# Side-chain requirements of a nanobody against a DbpA domain containing protein

The target is a DbpA domain containing protein from Tenebrionidae, possibly a single domain of it, and the binder is a 126-residue nanobody.

Target sequence: MGVADTKRTKLYLRLPERIVEEQQIKELHPAIARVALPRQKSRRWCTVEVDSDEVKAVVKELKSVRVNGKRVFVKVLKKEAKEADLTSLREQQ

Starting nanobody: QVQLQESGGGLVQAGGSLRLSCAASGNISDFLIAGWYRQAPGKERELVASIWSSGSANYADSVKGRFTISRDNAKNTVYLQMNSLKPEDTAVYYCAAAKTPDLSGGRWRPGDYDYWGQGTQVTVSS

Computed backbone of the complex, before any changes:
Amino acid sequence: MGVADTKRTKLYLRLPERIVEEQQIKELHPAIARVALPRQKSRRWCTVEVDSDEVKAVVKELKSVRVNGKRVFVKVLKKEAKEADLTSLREQQ
Amino acid sequence: QVQLQESGGGLVQAGGSLRLSCAASGNISDFLIAGWYRQAPGKERELVASIWSSGSANYADSVKGRFTISRDNAKNTVYLQMNSLKPEDTAVYYCAAAKTPDLSGGRWRPGDYDYWGQGTQVTVSS
């Protein structure tokens, strides 16, 4: 039986400013492993991966960080998250 | 006002070890991030290691595998265990901490830390 590699969990992140490059996101927290940026250069969101056993701590700590005085939005994504789900997160009020 | 006090510096031969301590007058569990910077004569202050309240740690490439940062909330202290010391590790080592850091420009900088110690000298002789 193939072991599903479920030790990593995806998080949705949205910053209060445009995301220029992946390094900007990796610097937010040392547990961030992978960054996936949308292709649009006006983007303010991305997804990242963290070890699943670190998710609660990483989410709590990211909520305490500010970028230019404003909070970072963070949400845990399920493994089956689809592009439509990510699009609806972009449009939140 | 929070005060940070470093201790544990000194003179050591290359290949030796030292353990730096950073005692906080406030509750260290209130700090989101704490870390160690160092400054050699004529050089800019550089990050050595940082540790988040969760225990997640980051290290400069030059010290990975040799230095370990840790925090002990019960003792209100952050530690830097320095092994396999080299002459190029000679510097003044500073403890720094922040409760709610605010990243301008999306990068961690010394200005993003709220509190600093006075520094402790580490000298590694050949």

Residues are numbered sequentially along each chain, without an antibody numbering scheme. All structures and effects on binding are computed rather than measured.

The target site spans helical residues (E27, L28, E61, S64), a strand (V65 to V67) and loops (H29, P30, N68, G69). In the nanobody's CDR2, W52 lies against target L28, H29, P30, E61 and V65, while S53 and S54 hydrogen-bond to target E61. L32 of CDR1 rests on target E61 and S64. In CDR3, P101 and L103 pair with the target backbone at R66, and L103 also at N68. This design serves as the first lead.

## 1. N58S, D102G and S104D

Relative to the starting design, the candidate with N58S, D102G and S104D is predicted to bind worse. Binder N58 and S104 only graze the target, whereas D102 lies against target R66 and N68 and hydrogen-bonds to the backbone of N68 and G69. Glycine may forfeit that support, although the candidate has no reliable pose to confirm this.

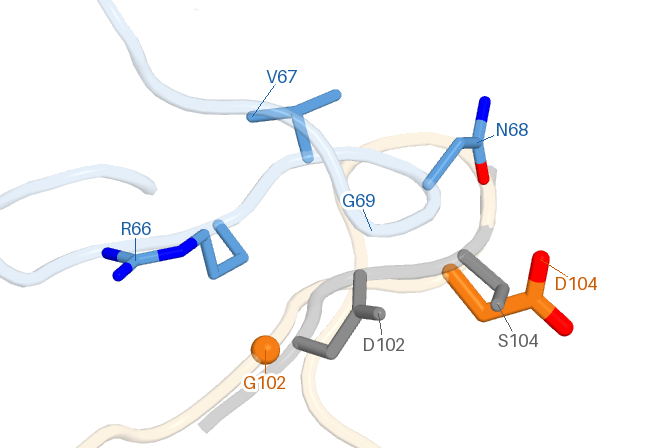
D102G and S104D are shown near target R66 to G69, with old side chains gray, new ones orange and target residues blue. In every panel, a dashed line is a polar contact in that particular model; the discussion ignores those that don't recur across predictions.

## 2. W52I, S53D and S104T

The interface after W52I, S53D and S104T is predicted to be far less stable. The new contacts are uncertain, but isoleucine is unlikely to cover the broad patch under the tryptophan, and aspartate would bring a negative charge toward target E61.

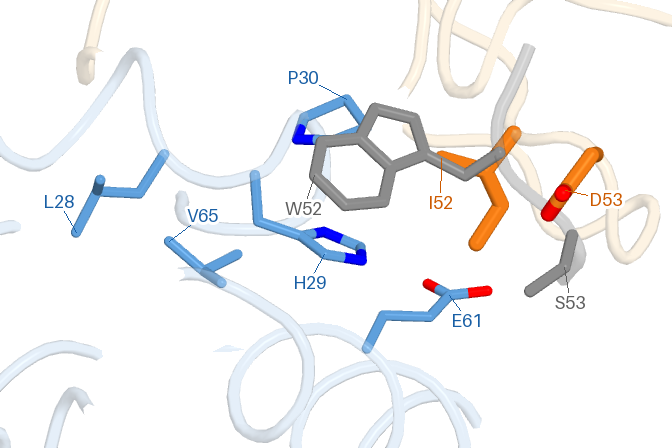
W52I and S53D are shown with target L28, H29, P30, E61 and V65.

## 3. W52I and S54G

Carrying W52I and S54G, the binder is expected to fall far short of the current lead. Glycine removes a hydroxyl that bonds to target E61, and no dependable pose emerges. Two large losses now share W52I, which implicates it without isolating it.

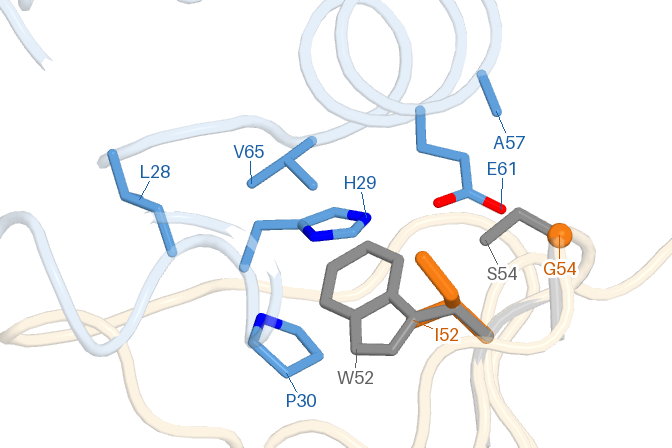
W52I and S54G are laid onto the earlier design's pose, near target L28, P30, E61 and V65.

## 4. S56Y and P101I

With S56Y and P101I introduced, predicted affinity holds steady. Binder S56 touches target P30, while tyrosine also reaches H29 and A31 and hydrogen-bonds to target E54. Binder I101 contacts target V65 and adds a backbone bond to S64, plausibly through the amide hydrogen that proline lacks. The added contacts bring no clear advantage, and the lead is unchanged.

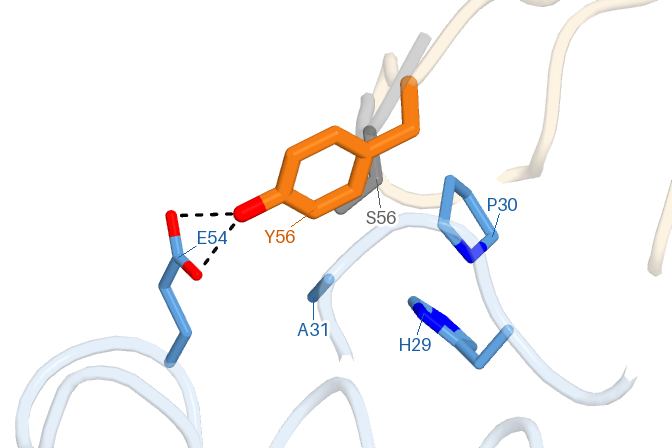
S56Y is shown with target H29, P30, A31 and E54.

## 5. P101V and R107Q

Compared with the current lead, the candidate with P101V and R107Q is expected to bind more weakly. Valine could in principle keep the backbone bond to target R66, and binder R107 only brushes target E27. Without a trustworthy new pose, the loss is unexplained.

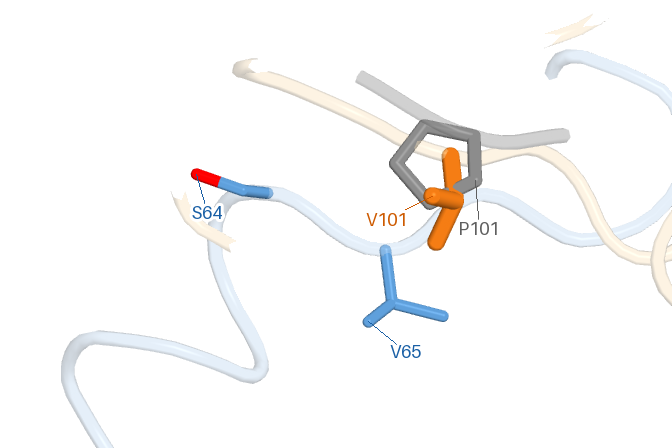
P101V is shown beside target S64 and V65.

## 6. A57T and D102N

After A57T and D102N, the modelled interface is plausibly more stable, and this candidate becomes the lead. Binder residue 57 still only grazes target P30. N102 keeps the aspartate's packing on target R66 and N68 and its bonds to the backbone of N68 and G69. These contacts apparently need no negative charge, but they do not explain the gain.

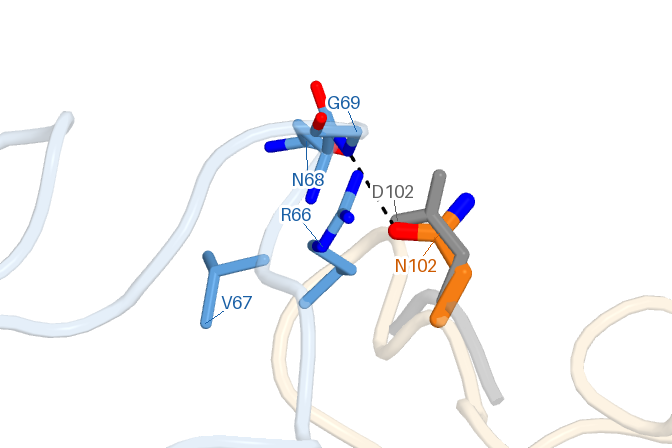
D102N is shown with target R66 to G69.

## 7. N102Y and R107Q

With N102Y and R107Q included, the binder is expected to underperform the current lead by a wide margin. It cannot be placed reliably. Tyrosine may be too bulky for the target loop at N68 and G69, although R107Q, also present in candidate 5, could contribute.

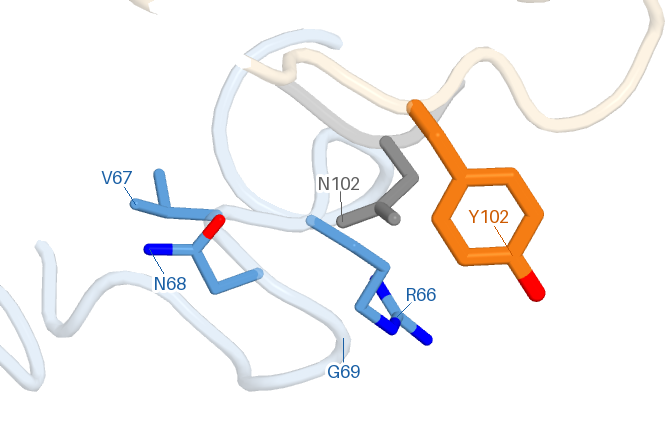
N102Y is shown with target R66 to G69.

## 8. S56D and P101T

On introducing S56D and P101T, computed affinity falls sharply. The original residues contact target P30 and R66 respectively, and the new arrangement is uncertain. A polar threonine may sit poorly beside the target strand, or the two mutations may be unfavorable only in combination.

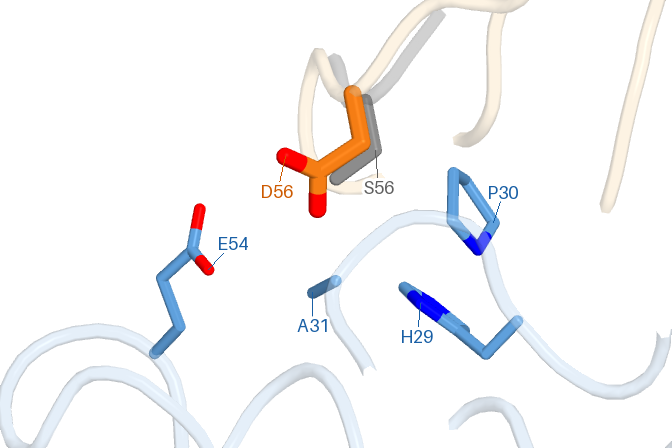
S56D is shown with target H29, P30, A31 and E54.

## 9. W108I and G111S

Relative to the current lead, W108I with G111S is predicted to weaken binding. Binder W108 rests on target E27 and bonds to its backbone, whereas G111 has no lasting contact. No clear pose results, so lost packing and altered loop geometry both remain possible causes.

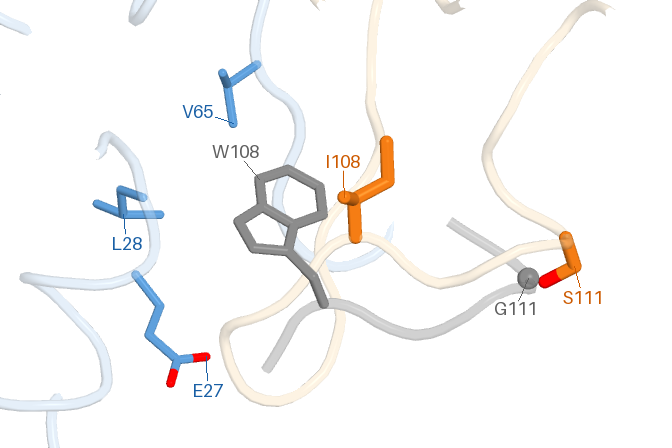
W108I and G111S are shown with target E27, L28 and V65.

## 10. S56A and K99R

The interface after S56A and K99R is modelled as about as stable as before, so neither mutation is kept. Alanine still sits against target P30, suggesting that the serine hydroxyl is dispensable. Arginine, like lysine, merely skims target S64.

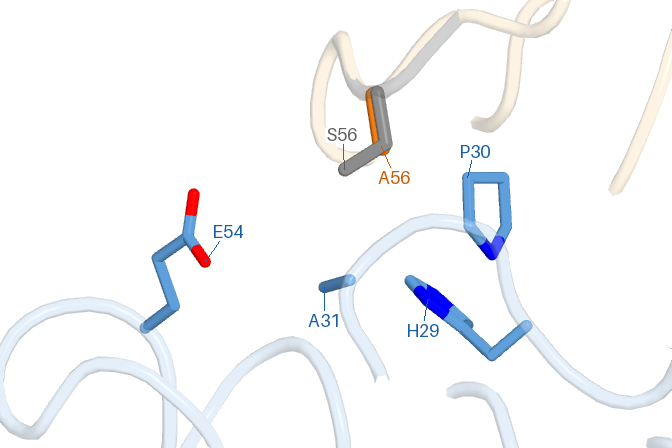
S56A is shown with target H29, P30, A31 and E54.

## 11. T100I, P101L and W108I

With T100I, P101L and W108I included, the binder is expected to outbind the current lead, and all three are carried forward. Binder I100 packs against target R66, where threonine only grazed S64. L101 keeps the backbone bond to target R66 and adds one to S64. I108 bonds to target E27 through the backbone but loses the tryptophan's packing, and some contact with target L28 and N68 also goes. Longer strand pairing and the new packing may outweigh these losses, but no single mutation can be credited.

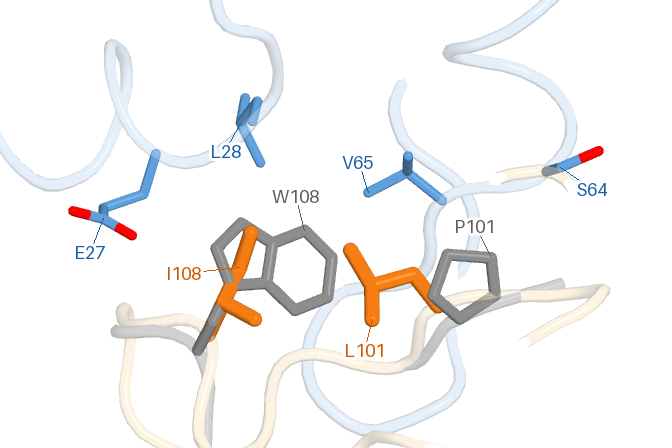
P101L and W108I are shown with target E27, L28, S64 and V65.

## 12. S53N, S54E and I108D

With S53N, S54E and I108D introduced, predicted affinity falls. Both serine side-chain bonds to target E61 vanish, and binder W52 no longer packs against it. The new glutamate sits near target E54 and E61, where repulsion is likely. Binder D108 also loses the bond to target E27.

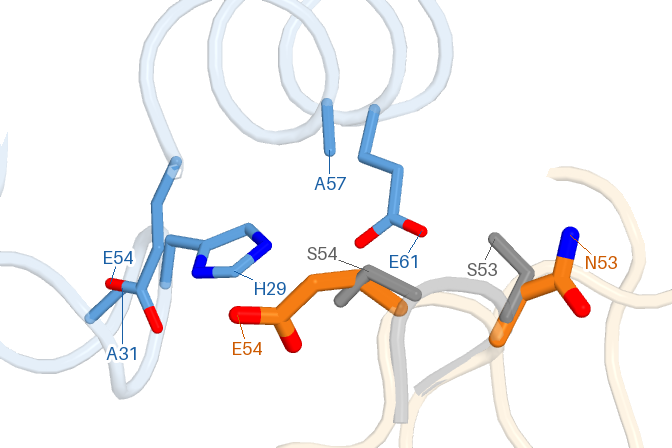
S54E and S53N are shown with target H29, A31, E54, A57 and E61.

## 13. S54Y, L101W and R107H

Against the current lead, the candidate with S54Y, L101W and R107H is predicted to bind far worse. Binder W101 keeps the strand pairing, and H107 trades packing on target E27 for a backbone bond. Y54 lies on target A57, K60 and E61, but the side-chain bonds from binder positions 53 and 54 to E61 disappear. New bonds from binder G55 and S56 may be a poor substitute.

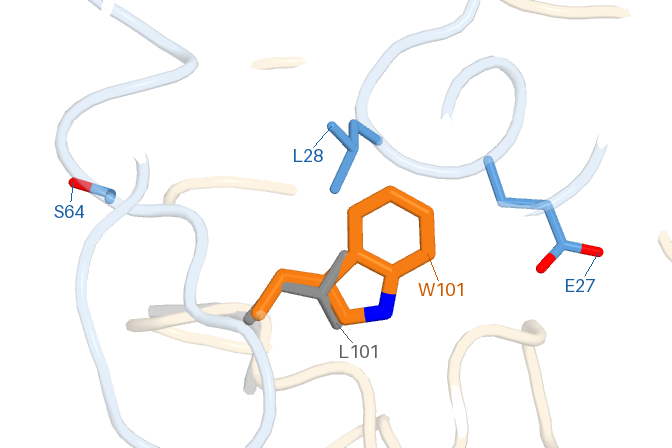
L101W is shown with target E27, L28 and S64.

## 14. L32P, S54A and S56T

After L32P, S54A and S56T, the computed interface is much less stable. Binder P32 retains target S64 but loses E61, A54 lacks the hydroxyl that bonds to E61, and T56 shifts from target P30 to H29. A looser hold on E61 is a reasonable explanation.

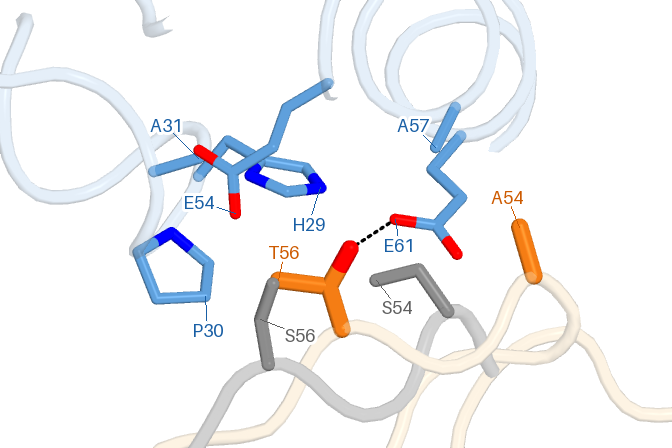
S56T and S54A are shown near target H29, P30, A57 and E61.

## 15. S56R and N102I

Bearing S56R and N102I, the binder is expected to trail the current lead badly. Its pose is unresolved, but isoleucine offers no side-chain hydrogen bond to the target backbone at N68 and G69, and arginine may fit awkwardly beside target P30.

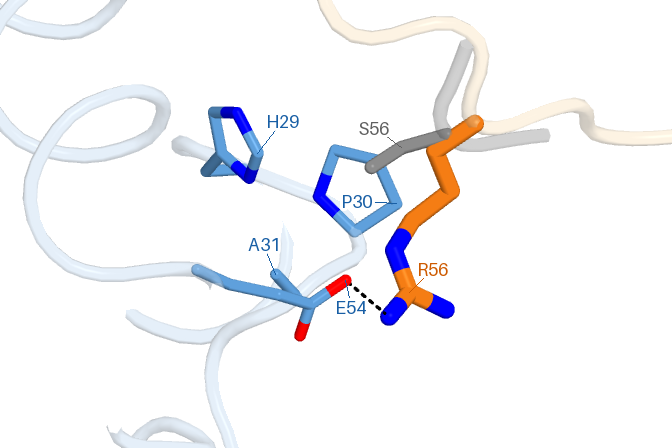
S56R is shown with target H29, P30, A31 and E54.

## 16. D112S and Y113W

With D112S and Y113W introduced, predicted affinity rises, and the candidate becomes the lead. Neither position contacts the target consistently before or after. An indirect effect on CDR3 shape or charge is possible, but direct contacts do not account for the result.

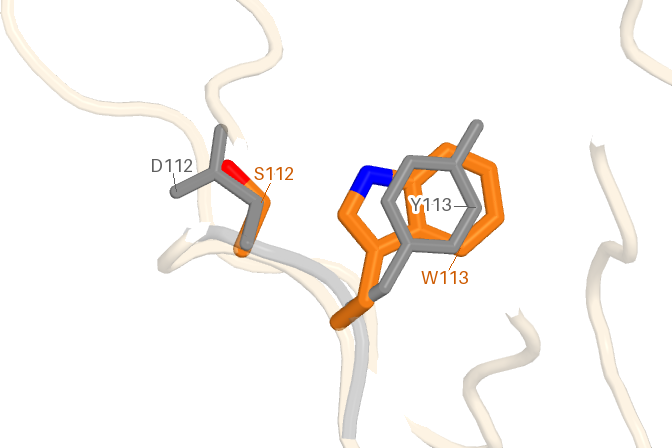
D112S and Y113W are shown, with no target residue close enough to draw.

## 17. S56D and S104Y

Relative to the current lead, the candidate with S56D and S104Y is predicted to bind about the same, and it is not adopted. Binder D56 adds target H29 to its P30 contact despite lying near acidic E54 and E61, and Y104, like serine, scarcely meets target N68. This tolerance suggests that S56D alone may not explain candidate 8, although the backgrounds differ.

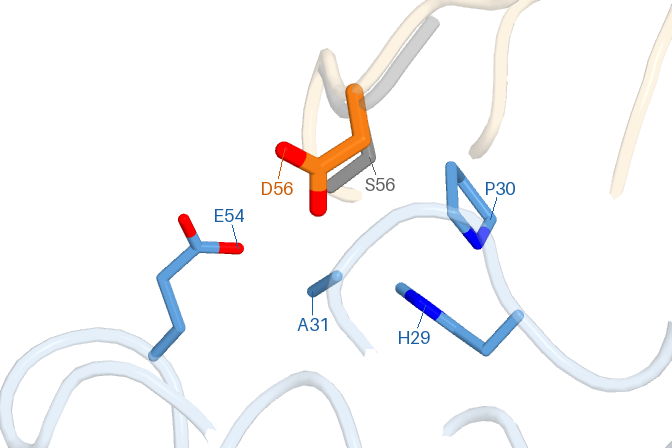
S56D is shown with target H29, P30, A31 and E54.

## The final design and what the target favors

Candidate 16 is the best overall, combining A57T, T100I, P101L, D102N, W108I, D112S and Y113W. It is predicted to bind far better than the starting design. In its confidently modelled interface, binder R107 also forms a salt bridge with target E21 and lies against Q23 and E27.

Final nanobody: QVQLQESGGGLVQAGGSLRLSCAASGNISDFLIAGWYRQAPGKERELVASIWSSGSTNYADSVKGRFTISRDNAKNTVYLQMNSLKPEDTAVYYCAAAKILNLSGGRIRPGSWDYWGQGTQVTVSS

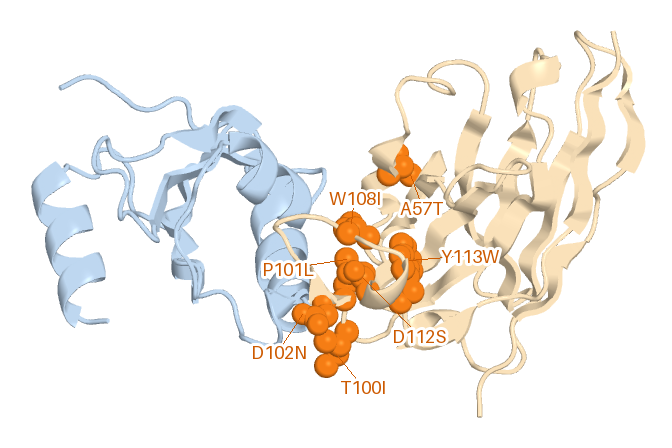
The final complex is shown with the target pale blue, the binder pale orange and side chains that differ from the start as orange spheres.

Because every candidate combines mutations, preferences at single positions are inferences. Around target E61, the predictions favor leucine at binder position 32, a broad aromatic at 52 and small hydroxyl side chains at 53 and 54. Along target S64 to G69, they favor backbone pairing through L101 and L103, aliphatic packing from I100 and a compact, neutral hydrogen-bonding residue at 102. They also support keeping binder R107 and I108 near target E27, and the S112 and W113 pair outside the interface.

Binder position 56 accepts several side chains without predicted gain. The predictions argue against shrinking W52, replacing the serines that hold target E61, or placing glycine or a large or nonpolar side chain at binder position 102.